Target, a DUF4123 domain-containing protein from Vibrio scophthalmi (possibly one domain of it): MKNDPAYLLVLDALRVPEAKQICGQESIEYSLLYSNTDWAAQLANSPICIKLSLHDAVHLKWVTEKVWASSGVIFEYENQVERERALGILPRNITIMGEDDRMLFLRFYSPKTLIDLAEHAEQDPIDYLLGHATTIHISPLYWDSCGFERINKTASNRFVEQCLFPTSLIEALMQ
Starting binder, a 65-residue minibinder: MKKIRIISSSKEARQEWRNFKQLLKNISERIDKKAFQLFFDDLPGAISFAELTELLKELIEEERR

Folding the sequences together gives this model.
């Protein structure tokens, strides 16, 4: 319980408009990714961060329904305390900085983006995006032919405070 | 999405970000949610705010037709 892993499903609610209603009906807590950020004018269109329990209604949809599976990824934390800390850090992933001084919008909750990242990135950008998470999970329905089910941090206690993304990585993600 | 790489100084990059934020504030309630969903689905995993601004302006013009 206190020492059990904790999970956060970061989900594109524009693609899955029923997700907020299901969370309410099932008493599953969620927050808005854009809350208290420069994106707050877009709260109605915000991705949501769902405090997921394994085998709850949203977890089951994420593993069984293609639209849910392609619309979000699960961040795993060592425990609930780390998940709570992560809610304040996660919005930093929306806007990344390039080594070439570009500011970029990153759809880090998209499985396609994370697969491209896993294929092209050195570990520092990965550990930066993970923040306090130890692992990011991609739905098995999304990865039925590939092998990338997980993206792991270098070490569970590592925290990268700032990262300039290499130009070559940015160019790969812009494809 | 075009192959043109936009390279900006730090000053230009921050102005591009500010311009985008103002565009978002001025138009957010006028675009249909389904149109926004499709727009974001077509984006690459990363995109500069200068390019995103131009694509969003194009979406606004299409929605006004």
């Amino acid at each position: 319980m206190k020492n059990d892993p904790a999970y956060l499903l970061v989900l594109d609610a524009l693609r899955v408009p029923e997700a907020k209603q299901i969370c309410g009906q099932e008493s599953i807590e969620y927050s808005l990714l854009y809350s208290n950020t420069d994106w707050a004018a877009q709260l109605a269109n915000s991705p949501i961060c769902i405090k997921l329990s394994l085998h709850d209604a949203v977890h089951l949809k994420w593993v069984t329904e293609k639209v849910w599976a392609s619309s979000g990824v699960i961040f795993e934390y060592e425990n609930q305390v780390e998940r709570e800390r992560a809610l304040g850090i996660l919005p930093r992933n929306i806007t990344i900085m390039g080594e070439d001084d570009r500011m970029l919008f990153l759809r880090f909750y998209s499985p396609k983006t994370l697969i491209d990242l896993a294929e092209h990135a050195e570990q520092d950008p990965i550990d930066y995006l993970l923040g306090h998470a130890t692992t990011i999970h991609i739905s098995p329905l999304y990865w039925d032919s590939c092998g990338f089910e997980r993206i792991n941090k270098t070490a569970s206690n590592r925290f990268v405070e700032q990262c300039l993304f290499p130009t070559s990585l940015i160019e790969a993600l812009m494809q | 999405m075009k192959k043109i790489r936009i390279i900006s100084s730090s000053k230009e990059a921050r102005q591009e970000w500010r311009n985008f934020k103002q565009l978002l504030k001025n138009i957010s309630e006028r675009i249909d949610k389904k149109a926004f969903q499709l727009f974001f689905d077509d984006l690459p995993g990363a995109i500069s705010f200068a390019e995103l601004t131009e694509l969003l302006k194009e979406l606004i013009e299409e929605e006004r037709r």

The site on the target is a mixed surface. Its centre is a strand running from Asp101 to Leu106, with Thr95 and Met97 on a neighbouring strand. Around it lie loops carrying Leu14, Arg15, Asp38, Trp39, Ala41, Gln42, Ala44 and Asn45, and a helix offers Leu173 and Met174. It therefore presents greasy and aromatic side chains (Leu14, Trp39, Met103, Phe105) next to charged ones (Arg15, Asp38, Asp101, Arg107).

The starting binder meets this surface with three helices and a short strand. On helix 1, Trp17, Phe20, Lys21 and Leu24 face Asp38, Trp39, Gln42 and Met103. On helix 2, Lys33, Gln37, Phe40 and Asp41 reach Leu14, Arg15, Ala44, Phe105 and Arg107. The segment from Leu43 to Phe49 lies along the target's central strand, sharing backbone hydrogen bonds with Met103, Phe105, Arg107 and Leu173. Nothing here is measured: the structures are models, and each effect on binding is a computer's estimate from the modelled interface.

The first round makes the mutation F36W, on helix 2. It is expected to help, by a large margin, and becomes the working design. Phe36 only grazes the target's Leu14, Gln42 and Asn45, whereas Trp36 sits firmly against all three. Nearby, the binder's Phe40 also picks up a contact with Leu14. The likely reason is size: the larger aromatic ring covers more of this loop surface.

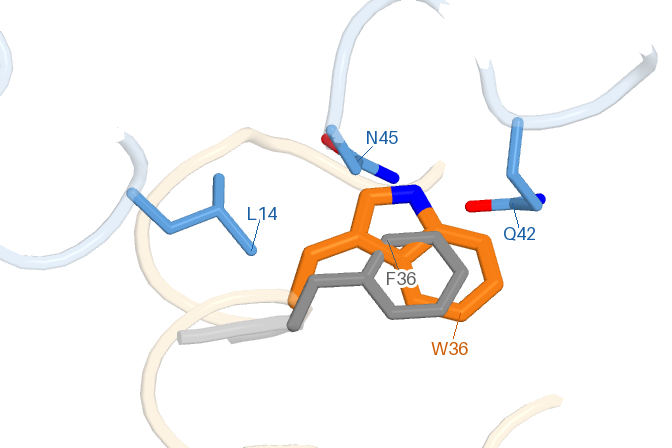
F36W, with the old side chain in gray, the new one in orange, and the target's Leu14, Gln42 and Asn45 in blue. Only one of the repeated predictions is pictured each time, with dashes for its possible hydrogen bonds; the text goes by what most predictions agree on, which may be fewer bonds.

The next round tests I47M, in the binder's short strand. The modelled interaction gets much weaker, so Ile47 stays. Met47 keeps the backbone hydrogen bonds with the target's Phe105 but loses the side-chain packing that Ile47 has there. Contacts on helix 2 go as well: Trp36 leaves Leu14, and the Asp41 salt bridge with Arg107 disappears. Both side chains are greasy, so polarity is not the issue; the branched, compact shape of isoleucine probably suits this spot better than a long, flexible chain.

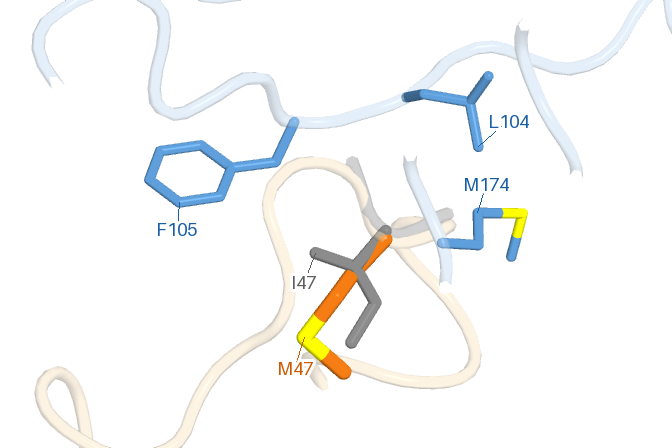
I47M beside the target's Leu104, Phe105 and Met174.

I4V + F20I changes the N-terminal loop and helix 1 together. This pair scores below the working design and is not kept. Ile4 has no lasting contact with the target, while Val4 gains one with Leu164. Phe20 rests on the target's Trp39, and Ile20 loses that contact. Trp17 gains a hydrogen bond to Asp38, but Trp36 again loses Leu14. Giving up an aromatic partner for Trp39 may be the cost, though this round cannot separate the two mutations.

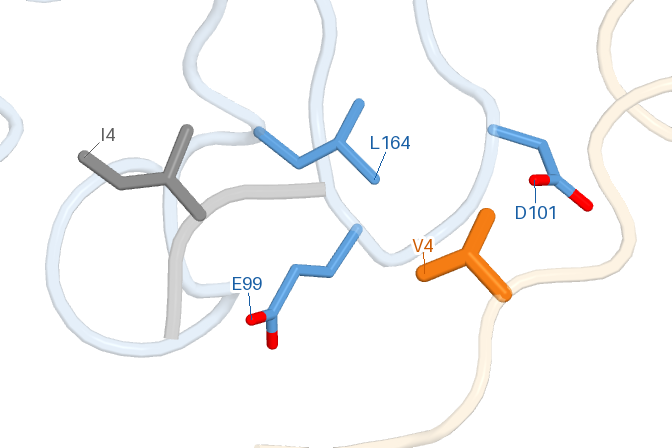
I4V, with the old binder laid onto the new pose, near the target's Glu99, Asp101 and Leu164.

R5F swaps a charged residue for an aromatic one in the N-terminal loop. The predicted binding is essentially unchanged, and the working design keeps Arg5. In the starting model Arg5 pairs with the target's Glu171, but in the working design it has no lasting contact, and Phe5 finds none either. A side chain that meets nothing on the target probably has little to win or lose.

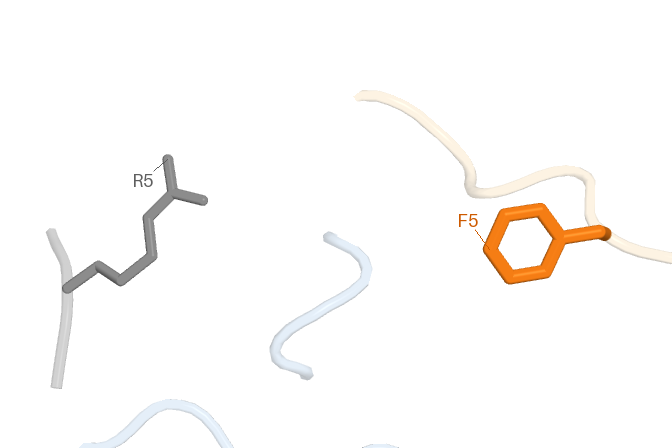
R5F, with the old binder laid onto the new pose and no target residue close enough to be drawn.

K33F + L43E alters helix 2 and the loop after it. The pair is expected to hurt badly, and neither mutation is carried forward. Lys33 makes a side-chain hydrogen bond to the backbone of the target's Ala44; Phe33 trades it for packing against Leu14, Gln42 and Asn45. Leu43 packs against Phe105 and Arg107, while Glu43 has only slight contact with Arg107 and Lys112 and loses the backbone hydrogen bond to Arg107. A charged side chain is a poor substitute for a greasy one beside Phe105, which may explain much of the drop, but the round does not isolate it.

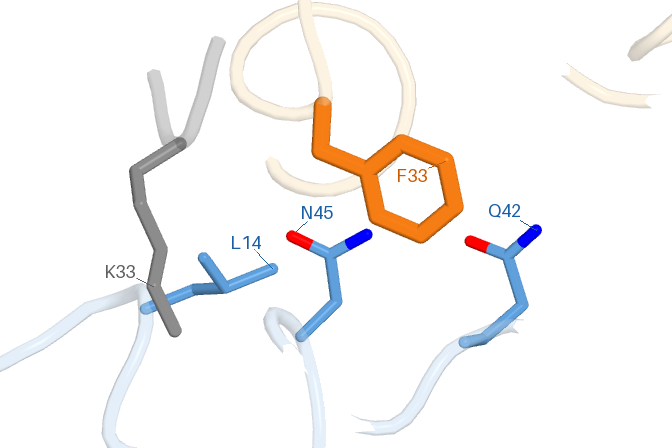
K33F, with the old binder laid onto the new pose, near the target's Leu14, Gln42 and Asn45.

A13T + S48T adds a little bulk at two places, one on helix 1 and one in the short strand. The modelled interaction gets stronger, and both mutations enter the working design. Ala13 only packs, against Arg102 and Met103. Thr13 hydrogen-bonds to Asp101, both to its side chain and to its backbone, and still touches Met103. Ser48 has loose contacts at best, while Thr48 packs against Arg102 and Leu104. Ser10 also gains hydrogen bonds to Asp101, although Trp17 and Phe49 both let go of Trp39. A hydroxyl group suits the polar, charged Asp101, a plausible source of the gain, but the share of each mutation is unknown.

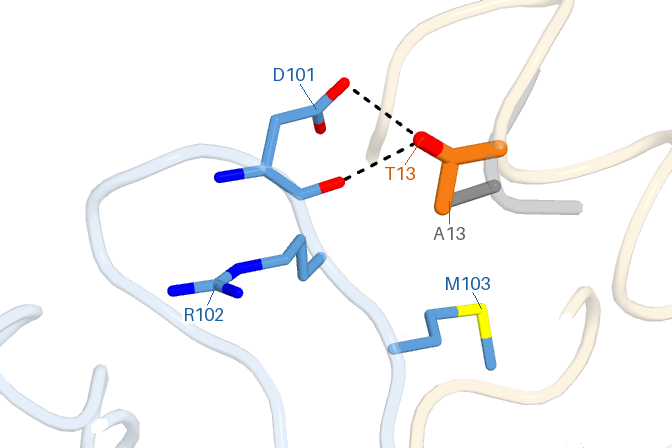
A13T beside the target's Asp101, Arg102 and Met103.

W17Y + K21M falls on helix 1, where it crosses Asp38 and Trp39. The new pair scores above the working design and replaces it. Trp17 packs against Asp38 and Met103; Tyr17 keeps both contacts and adds a hydrogen bond to Asp38. Lys21 lies against Asp38 alone, while Met21 also reaches Trp39. Tyrosine offers both a ring and a hydroxyl group, which fits a spot with one greasy and one acidic neighbour. The two mutations arrive together, so neither can claim the improvement.

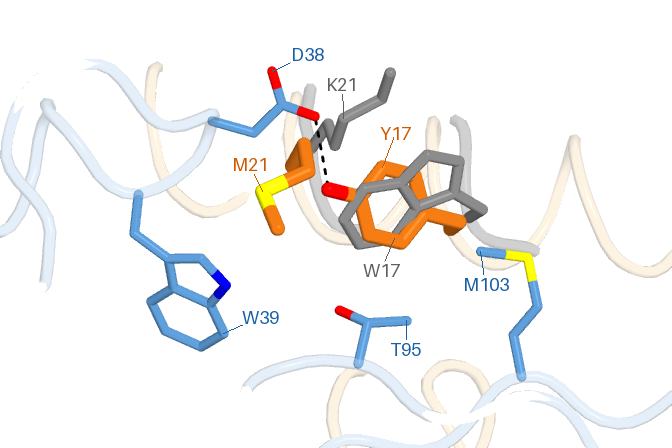
W17Y + K21M beside the target's Asp38, Trp39, Thr95 and Met103.

K3H + L43I pairs an N-terminal change with a conservative one in the loop after helix 2. It is predicted to bind about as well as the working design, which stays as it is. Neither Lys3 nor His3 has a lasting contact with the target. Ile43 keeps Leu43's packing against Phe105 and Arg107 and adds a backbone hydrogen bond to Arg107. Similar size and greasiness probably make the swap at 43 an easy one.

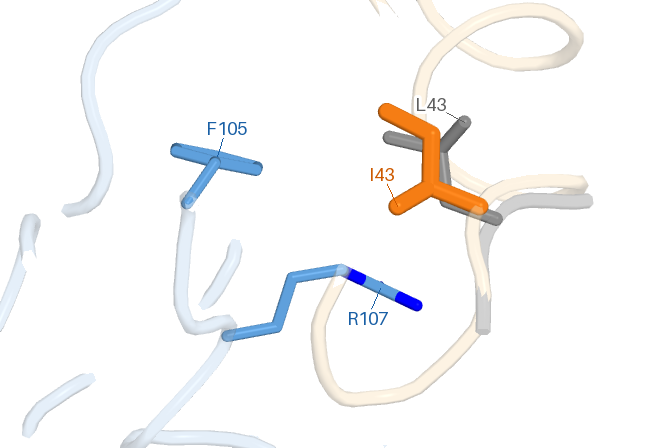
L43I beside the target's Phe105 and Arg107.

W36T + A46G trims two side chains, one on helix 2 and one in the short strand. The computed score falls far below that of the working design, and both mutations are dropped. Trp36 packs against Leu14, Gln42 and Asn45; Thr36 retains only a faint contact with Asn45. Gly46 keeps the backbone hydrogen bonds with Leu173 but loses the packing against Leu104 and Leu173. The loss of a large aromatic surface at 36 is the likelier cause, but this round changes both positions at once.

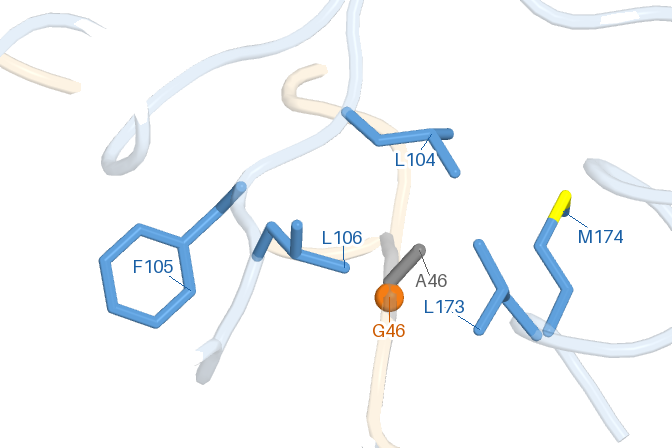
A46G beside the target's Leu104, Phe105, Leu106, Leu173 and Met174.

L24V + Q37K touches helices 1 and 2. No real change in binding is predicted, and the working design keeps Leu24 and Gln37. Val24, being shorter, loses Trp39 but holds on to Gln42. Lys37 keeps the contacts with Leu14 and Arg15, even though it brings a positive charge near another. Elsewhere Ser28 gains a hydrogen bond to the backbone of Ala41, while Asp41 loses its salt bridge with Arg107. These gains and losses may offset each other.

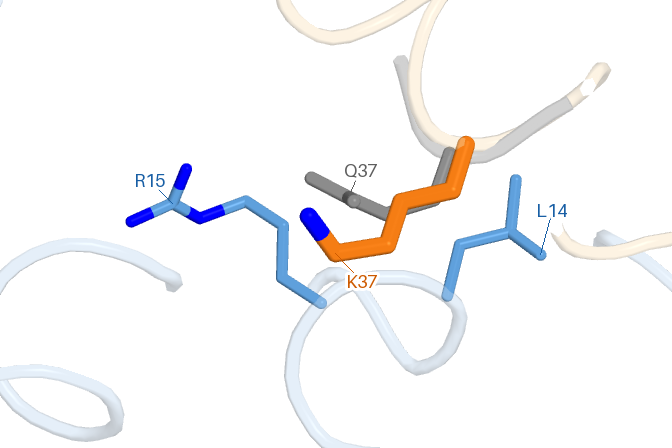
Q37K beside the target's Leu14 and Arg15.

F20I + E51I returns to position 20 and adds a change on helix 3. This version scores below the working design and is set aside. Ile20 again has no lasting contact, where Phe20 packs against Trp39. At 51, glutamate and isoleucine alike only skim Met174. Thr13 also loses its packing against Asp101 and Arg102. The missing ring at Trp39 is a reasonable suspect, since position 51 changes so little in contact.

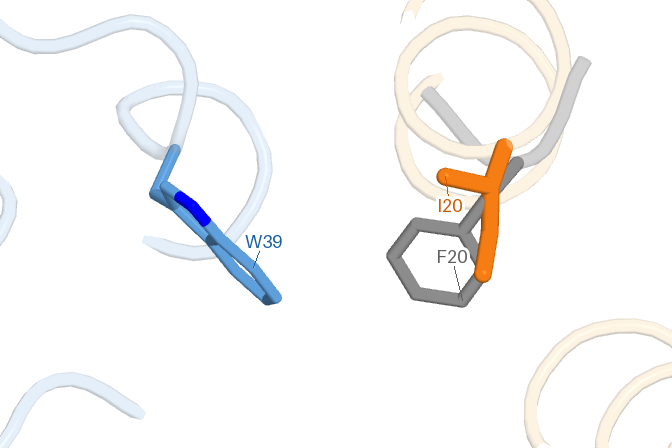
F20I beside the target's Trp39.

K3H now comes alone. Its predicted effect is negligible, so Lys3 remains. The residue has no lasting contact with the target in either form, which fits the flat result.

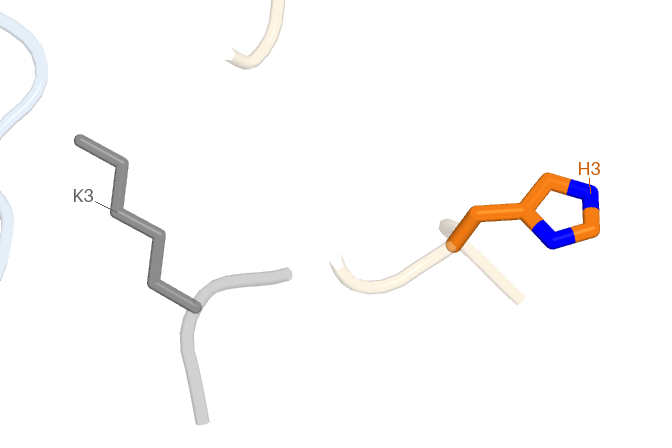
K3H, with the old binder laid onto the new pose and no target residue close enough to be drawn.

F40D + F49W alters helix 2 and the start of helix 3. It is expected to hurt severely, and the working design is unchanged. Phe40 packs against Leu14, Trp39 and Phe105; Asp40 loses all three and keeps only its backbone hydrogen bond to Arg107. Trp49 holds Phe49's packing against Thr95, Met103, Leu104 and Phe105, adds Trp39, and makes a side-chain hydrogen bond to the backbone of Met103 in place of the backbone pairing there. The whole pose shifts, so single contacts are hard to weigh. A charged residue in a greasy pocket is the more obvious liability.

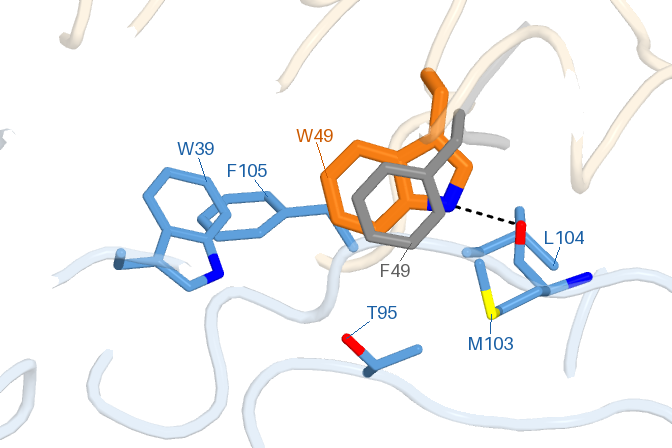
F49W beside the target's Trp39, Thr95, Met103, Leu104 and Phe105.

G45D + A46G changes neighbours at the start of the binder's strand. The modelled interaction comes out much the same, and neither mutation is adopted. Asp45 gains a salt bridge with Lys112 and a hydrogen bond to Thr113, but it sits near the like-charged Asp116 and gives up the backbone pairing with Arg107. Gly46 loses the packing against Leu104 and Leu173 and keeps its backbone bonds to Leu173. New polar contacts may be paying for lost ones.

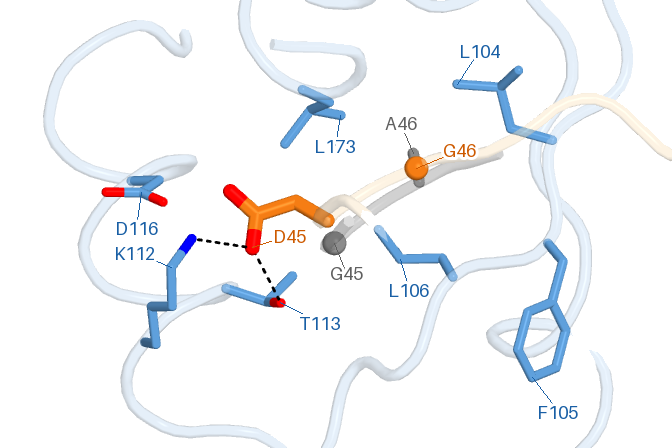
G45D + A46G beside the target's Leu104, Phe105, Leu106, Lys112, Thr113, Asp116 and Leu173.

G45D is then tried by itself. It scores level with the working design, which keeps Gly45. This time Asp45 forms a salt bridge with Arg107 and a hydrogen bond to Ser110, and it retains the backbone pairing with Arg107 while losing the one with Leu173. Lys33 loses its hydrogen bond to the backbone of Ala44, and Trp36 lets go of Leu14 and Asn45. The opposite charges suit each other, but the losses elsewhere may cancel the benefit.

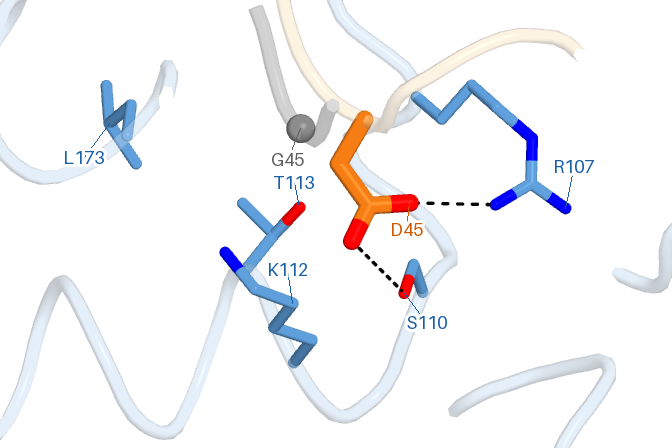
G45D beside the target's Arg107, Ser110, Lys112, Thr113 and Leu173.

K2Y + D41K changes the N-terminus and reverses a charge on helix 2. Predicted binding barely moves, and the working design keeps Lys2 and Asp41. Position 2 has no lasting contact before or after. Asp41 forms salt bridges with Arg15 and Arg107, and Lys41, carrying the same charge as those arginines, loses both. The contacts do not explain why so visible a loss costs so little.

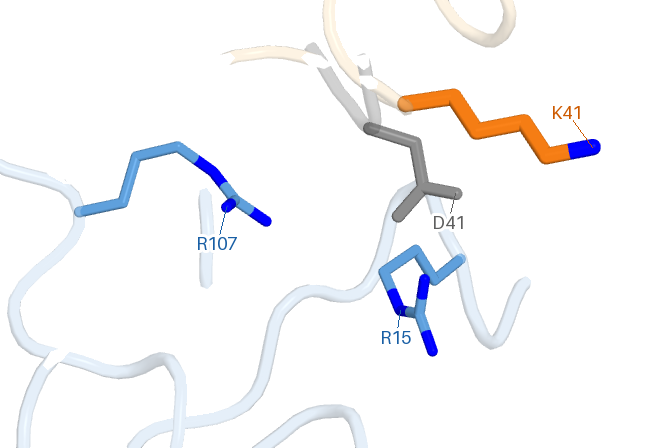
D41K beside the target's Arg15 and Arg107.

The best design overall is the one carrying F36W, A13T + S48T and W17Y + K21M. It is predicted to bind far better than the starting binder, and its modelled interface is a confident one: MKKIRIISSSKETRQEYRNFMQLLKNISERIDKKAWQLFFDDLPGAITFAELTELLKELIEEERR

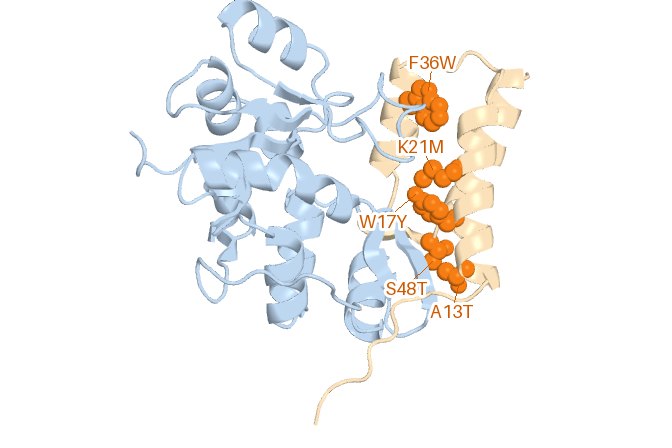
The whole final complex, with the target in pale blue, the binder in pale orange, and the side chains that differ from the start as orange spheres.

The predictions favor a binder that puts broad, greasy side chains over Leu14, Trp39 and Phe105, and places polar groups only where a partner waits. At 36, a tryptophan against Leu14, Gln42 and Asn45 is the clearest gain, since F36W is tested alone; threonine there belongs to a pair that fares far worse. At 47, isoleucine against Phe105 is worth keeping, because methionine alone costs a great deal.

Other positions carry more doubt. Phenylalanine at 20, facing Trp39, looks valuable: isoleucine appears in two weaker pairs, each with a different partner. Position 43 accepts leucine or isoleucine, while glutamate there is part of a pair that loses heavily, as is aspartate at 40. Both results suggest keeping charge away from Phe105. Threonine at 13 and 48, and tyrosine at 17 with methionine at 21, are favored as pairs; hydroxyl groups near Asp101 and Asp38 are a plausible part of that.

Some positions look forgiving. Residues 3 and 5 have no lasting contact in the working design, and changing either alone does nothing noticeable. Aspartate at 45 is neutral, alone or with glycine at 46, so a new salt bridge is no guarantee of a gain. Changes at 24, 37 and 41 also pass without clear effect, though only in pairs. What to avoid, then, is shrinking the large side chains at 20 and 36, or burying a charge among the greasy contacts at 40 and 43.